# Mutating a minibinder against a HicB-like antitoxin

The surface this binder covers belongs to a HicB-like antitoxin domain-containing protein from Eubacteriales. Strands and loops form one side of the site and helices the other, with acidic side chains scattered among aromatic and other nonpolar ones. The binder is a helical miniprotein of 73 residues. All structures and binding effects described here are predicted, not measured.

Target sequence: MPITYPACFFKEENGYSVIFSDLNDLSTCDETFKGAMQMATDCLAGYLYWAKWDGEDIPLPSKQEKIDPDAIAKRIGFEPGPSLIIPITVDVDDYANIYFKSQLNQ

Starting binder: MEEEYREFARELKKALEEGDREKAAELLKDFIKKRSHLFKSPRSQGRFLADVSKEIGVPVIFLDYIFNKHLER

Each variant is made from the best binder so far, the incumbent, and compared with it.

1. R43Y/I61S changes two helices of the binder. Arg43, in helix 3, lies against the target's Glu12, Cys29 and Asp30, and Ile61, in helix 4, against its Asp42, Cys43, Trp50 and Phe100. The variant outperforms the start in silico and becomes the incumbent. Tyr43 keeps arginine's hydrogen bonds to target Glu12 and Asn14 and also spreads over Asn14 and Gly15, whereas Ser61 only grazes the target. The ring's broader coverage may explain the gain, but neither mutation is tested alone.

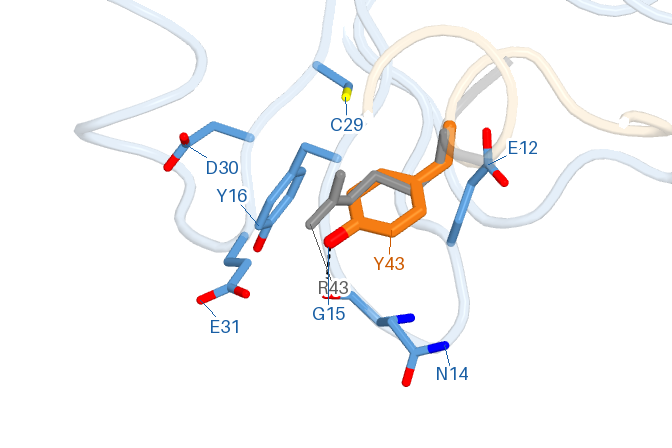
R43Y beside target Glu12, Asn14, Gly15 and Cys29, with the old side chain gray, the new one orange and target residues blue. The close-ups each come from a single predicted structure, whose polar contacts are dashed; the discussion ignores those that don't recur across predictions.

2. N68A shortens a helix 4 residue that hydrogen-bonds to the backbone of target Leu23 and Asn24 and rests on Leu26. The modelled interaction gets stronger, and the mutation is kept. Ala68 gives up the side-chain bonds but retains the Leu26 contact and its own backbone bond to Asn24. A methyl group probably suits this leucine better than an amide, which is costly to strip of water.

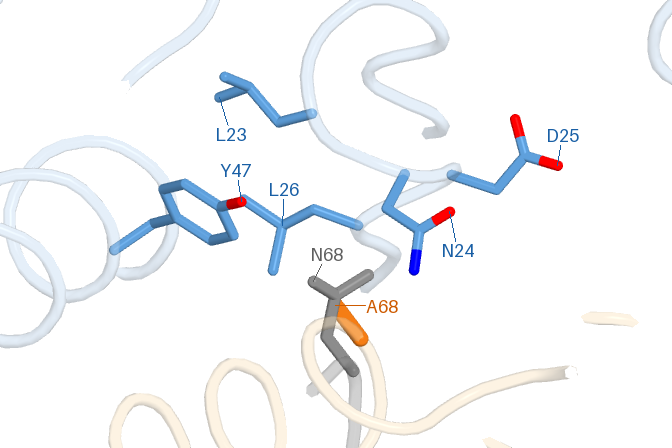
N68A near target Leu23, Asn24 and Leu26.

3. S41N/P42L/F62H/E72I alters Ser41, which hydrogen-bonds to target Glu12; Pro42, which sits on target Ser17, Ile19 and Phe78; Phe62, which meets target Trp50; and Glu72, which has no steady partner. This variant underperforms by a wide margin in silico. Asn41 loses the hydrogen bond, while Leu42 and His62 keep their predecessors' partners. The lost bond, a less rigid start to helix 3 and a more polar ring against the tryptophan could all contribute.

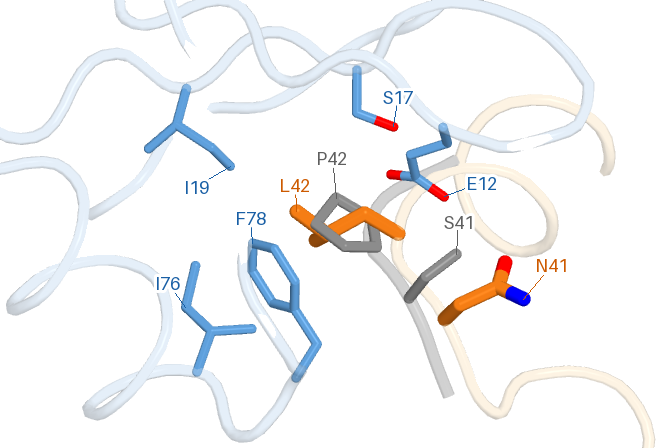
P42L and S41N with target Glu12, Ser17, Ile19 and Phe78.

4. R21T/Y65E/A68G/K69P replaces Arg21 and Lys69, salt-bridged to target Asp54 and Glu56 respectively, along with Ala68 on target Leu26. It also replaces Tyr65, which nestles against target Tyr47, Trp50 and Ala51 and hydrogen-bonds to Asp54. The modelled interaction gets far weaker, and the binder cannot be placed reliably. Plausibly, glutamate is repelled by the acidic patch, while glycine and proline destabilize helix 4.

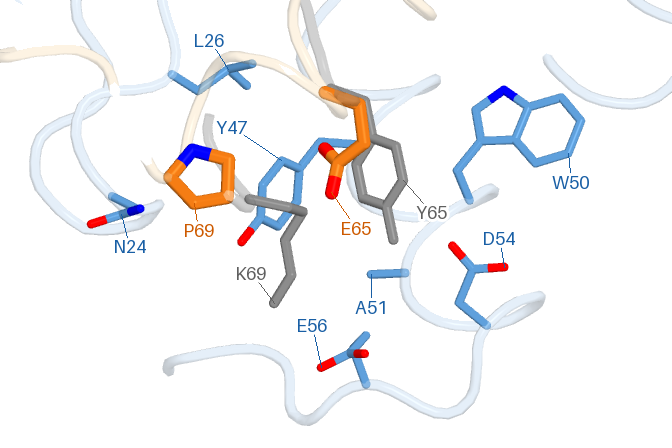
Y65E and K69P laid onto the incumbent's pose, near target Tyr47, Trp50, Asp54 and Glu56.

5. K40P/Y43V/L71Y/E72L changes Tyr43, spread across the target's strands, and three peripheral residues: Lys40 skims target Gly77 and Phe78, Leu71 skims Asn24, and Glu72 is unengaged. In silico, the variant underperforms. Val43 reaches target Tyr16 and Ser17 but lets go of Asn14 and Cys29 through Glu31, suggesting that valine is too short to span the patch.

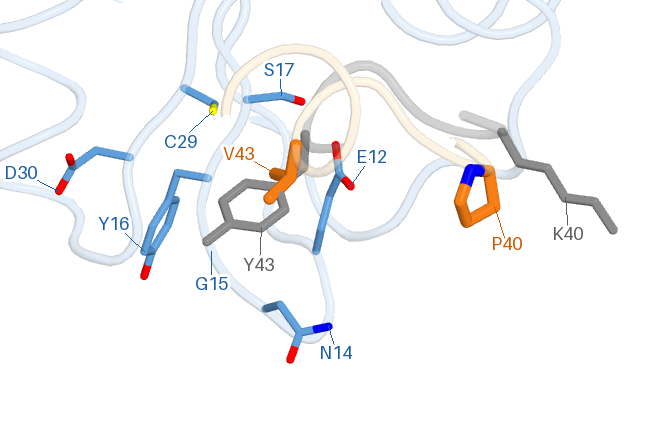
Y43V and K40P with target Glu12, Gly15, Ser17 and Cys29.

6. E72G removes a side chain from the binder's tail that makes no lasting contact. The modelled interaction is essentially unchanged, so the incumbent stays. Gly72 finds no partner either, as fits a position of little importance to the interface.

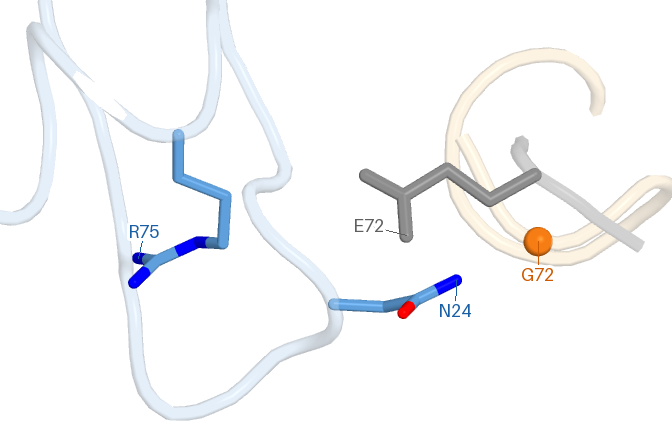
E72G near target Asn24 and Arg75.

7. G46L/S61L/L71Y enlarges Gly46, which brushes target Cys29; Ser61, which now hydrogen-bonds to target Tyr95; and Leu71, near target Asn24. The result is a weaker modelled interaction. Leu46 meets target Thr28 and Cys29, and Leu61 trades the hydrogen bond for contacts with Asp42, Cys43, Trp50 and Tyr99. Meanwhile, binder Tyr43 and Arg47 lose touch with target Asp30 and Cys29, so the added bulk may disturb its neighbors.

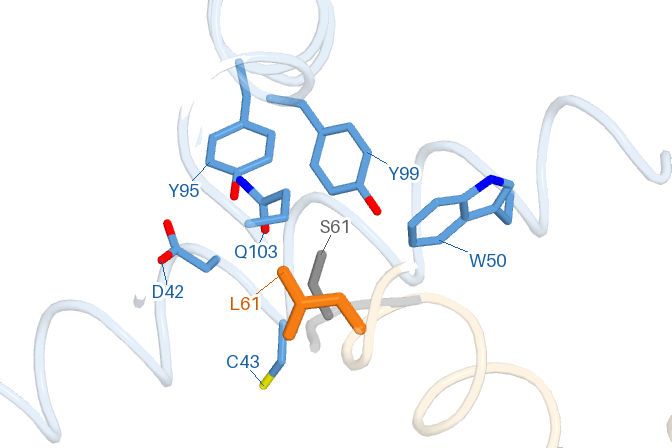
S61L among target Asp42, Cys43, Trp50, Tyr95 and Tyr99.

8. K40M/Y43H/R47Y/R73E changes Tyr43 and Arg47, which both contact target Cys29, plus Lys40 and Arg73, which lightly touch target loops. It underperforms heavily in silico. His43 hydrogen-bonds to target Glu12 but no longer covers Asn14, Asp30 or Glu31, while Tyr47 stays on Cys29. The smaller footprint may hurt, as may removing three positive charges and adding a negative one against an acidic target.

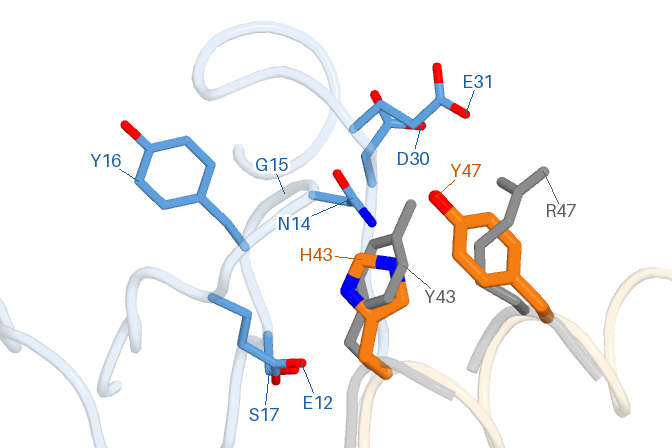
Y43H and R47Y with target Glu12, Asn14, Asp30 and Glu31.

9. K40A trims the binder loop residue that skims target Gly77 and Phe78. The variant is level with the incumbent in silico and is not kept. Ala40 makes the same glancing contacts, so the lysine side chain appears dispensable.

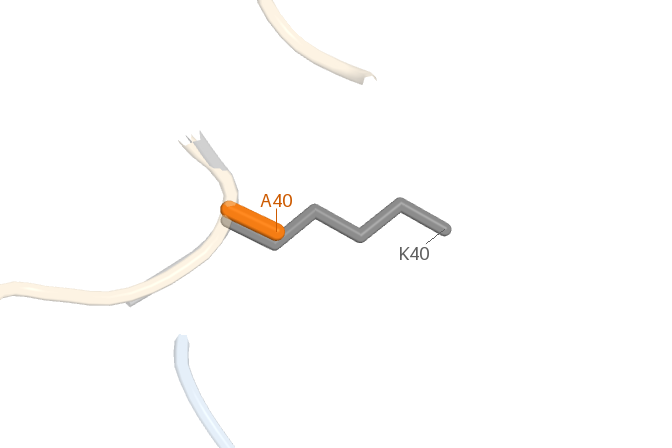
K40A, with no target residue close enough to draw.

10. K69T replaces the helix 4 lysine that contacts target Tyr47 and forms a salt bridge with Glu56. The modelled interaction holds steady, and the incumbent remains. Thr69 keeps the tyrosine contact without the bridge. Ion pairs near water often contribute little net energy, which may be the case here.

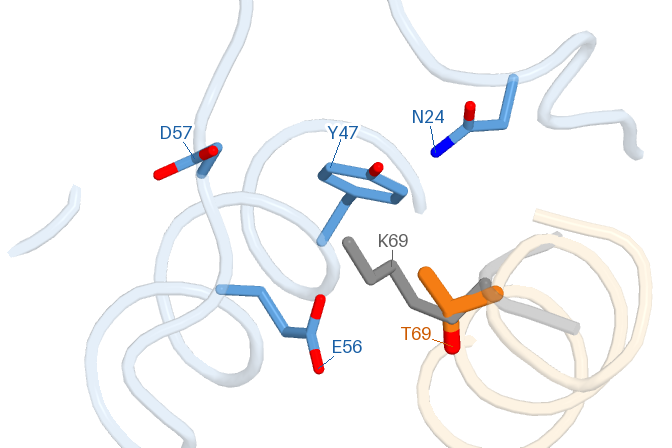
K69T beside target Tyr47 and Glu56.

11. Y43S/L71H exchanges the ring lying over the target's strands and the leucine that grazes its Asn24. The modelled interaction weakens. Ser43 hydrogen-bonds to target Glu12 but packs only against Cys29, while His71 remains marginal. A new hydrogen bond seems a poor substitute for the ring's contact area.

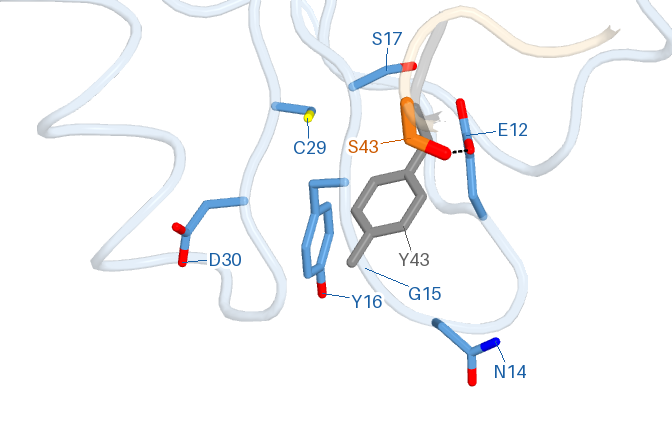
Y43S with target Glu12, Asn14, Cys29 and Asp30.

12. G46A adds a methyl group where helix 3 brushes target Cys29. In silico it makes no clear difference and is not carried forward. Ala46 settles against target Thr28 and Cys29, but binder Arg47 leaves Cys29 and binder Tyr65 loses its bond to the Trp50 backbone. Gains and losses may cancel.

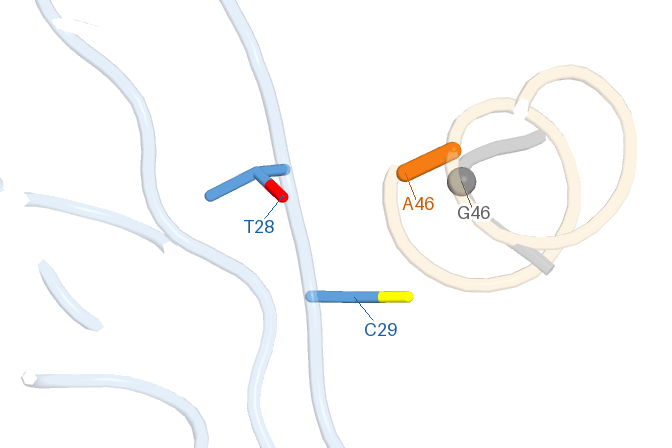
G46A next to target Thr28 and Cys29.

13. P42K/Y43N/Y65D replaces Pro42 on target Ile19 and Phe78, Tyr43 on the target's strands, and Tyr65 on its Tyr47 and Trp50. The variant falls far below the incumbent in silico, with no dependable binding arrangement. Swapping rings for charged or polar side chains probably removes packing from both sides of the site at once.

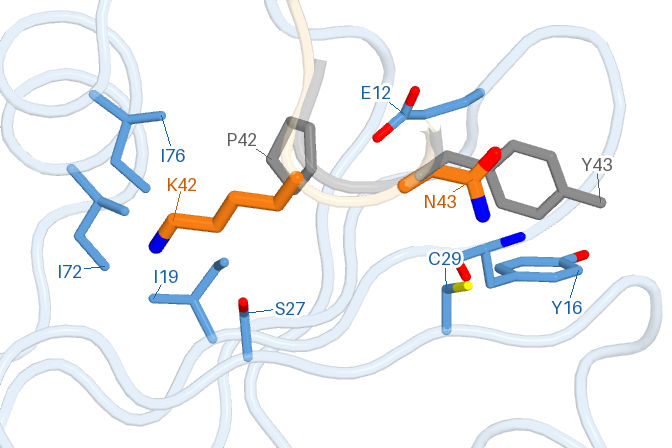
Y43N and P42K laid onto the incumbent's pose, near target Glu12, Ile19 and Cys29.

14. Y43W/A68M enlarges Tyr43, hydrogen-bonded to target Glu12 and Asn14, and Ala68, on target Leu26. The modelled interaction becomes much weaker. Trp43 covers the same residues as tyrosine but makes neither hydrogen bond. Met68 extends to target Asp25, and binder Tyr65 loses its bond to the Trp50 backbone. Either larger side chain could keep the binder from seating closely.

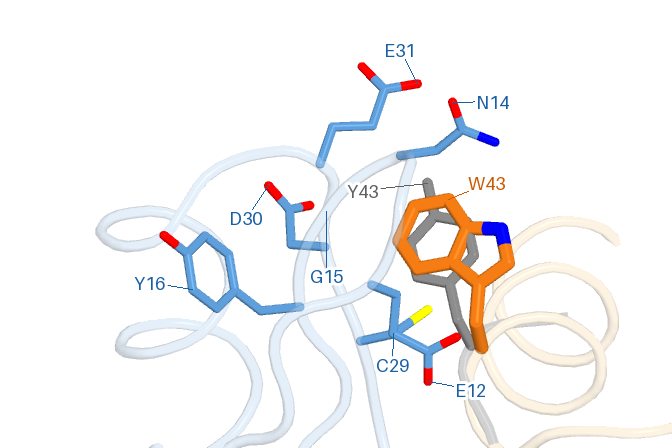
Y43W with target Glu12, Asn14, Cys29 and Glu31.

15. S41T/A50K/F67Y/R73N changes Ser41, bonded to target Glu12; Ala50 and Phe67, which lack steady contacts; and Arg73, which grazes target Asn24. The variant outperforms the incumbent in silico and replaces it. Thr41 keeps the bond and adds packing against Glu12. From helix 3, Lys50 forms a salt bridge with target Asp30, bonds to the Cys29 backbone and lies against Met39. Tyr67 and Asn73 are unengaged, so Lys50 and Thr41 are the likelier contributors, though neither is isolated.

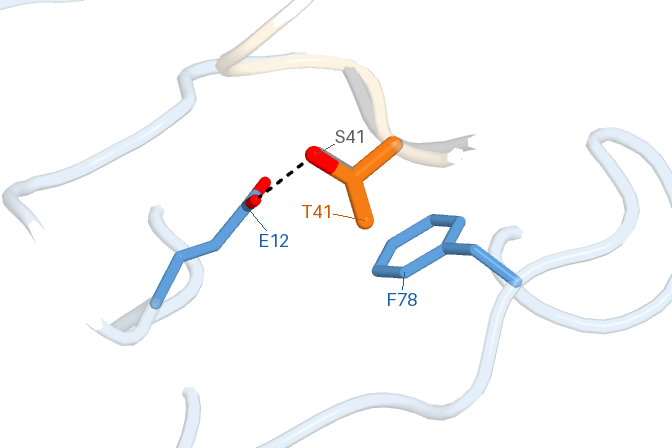
S41T beside target Glu12 and Phe78.

16. R21Q/H70Y/E72G alters Arg21 in helix 2, salt-bridged to target Asp54, and two residues without stable contacts, His70 and Glu72. The modelled interaction strengthens, and all three mutations are kept. Gln21 hydrogen-bonds to Asp54, which now pairs with binder Lys69. Tyr70 has no steady partner and Gly72 hardly touches the target, but binder Asn73 gains hydrogen bonds to target Asn24 and Asp25. Glycine, neutral alone in variant 6, may help the tail settle now that asparagine follows it.

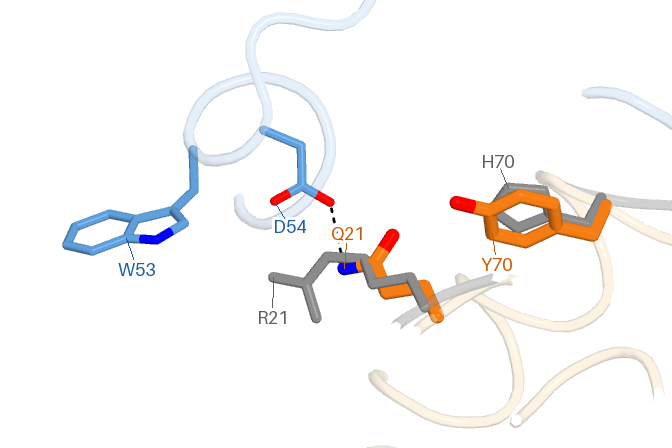
R21Q and H70Y with target Trp53 and Asp54.

17. S44A removes a hydroxyl from a helix 3 residue with no persistent target contact. The variant underperforms in silico and is dropped. Ala44 is equally unengaged, and distant binder Asn73 loses its backbone bond to target Asn24. The local contacts do not explain this result.

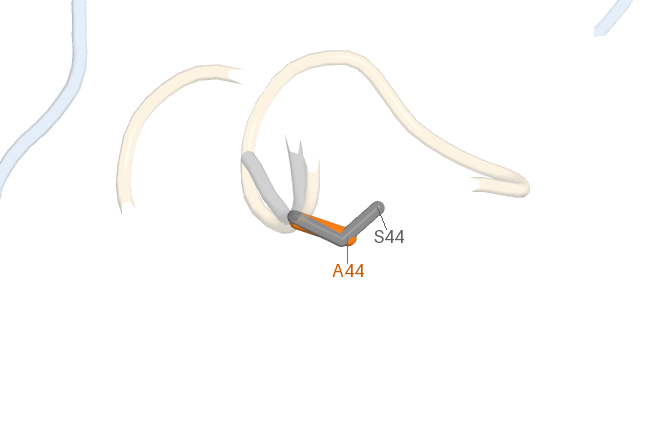
S44A, with no target residue near enough to show.

The best design is variant 16, which far outperforms the start in silico and has a confidently predicted interface. It carries R21Q/S41T/R43Y/A50K/I61S/F67Y/N68A/H70Y/E72G/R73N.

Final binder: MEEEYREFARELKKALEEGDQEKAAELLKDFIKKRSHLFKTPYSQGRFLKDVSKEIGVPVSFLDYIYAKYLGN

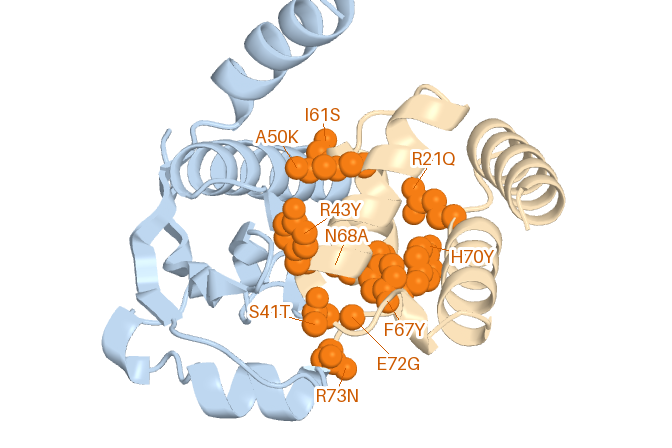
The final complex, with the target pale blue, the binder pale orange and side chains that differ from the start as orange spheres.

The predictions favor a binder with a tyrosine on each side of the site. Tyr43 spans the target's Glu12 to Gly15 and Cys29 to Glu31 segments, while Tyr65 rests against target Tyr47, Trp50 and Ala51 and bonds to Asp54. Every variant replacing either one fares worse, though always with other mutations present. Around Tyr43, the favored residues are a small hydroxyl side chain at 41 for target Glu12, proline at 42 for Ile19 and Phe78, and lysine at 50 for Asp30. Around Tyr65, they are serine at 61 near target Tyr95, phenylalanine at 62 on Trp50 and alanine at 68 on Leu26, the only gain traced to a single mutation. Neutral amides at 21 and 73 supply hydrogen bonds to target Asp54 and Asp25.

The predictions disfavor combinations that shrink or enlarge binder Tyr43, put an acid at 65, or add bulk at 61 or 68. They also prefer serine to alanine at 44, for no evident reason, whereas the lysine at either 40 or 69 can be shortened with little predicted effect.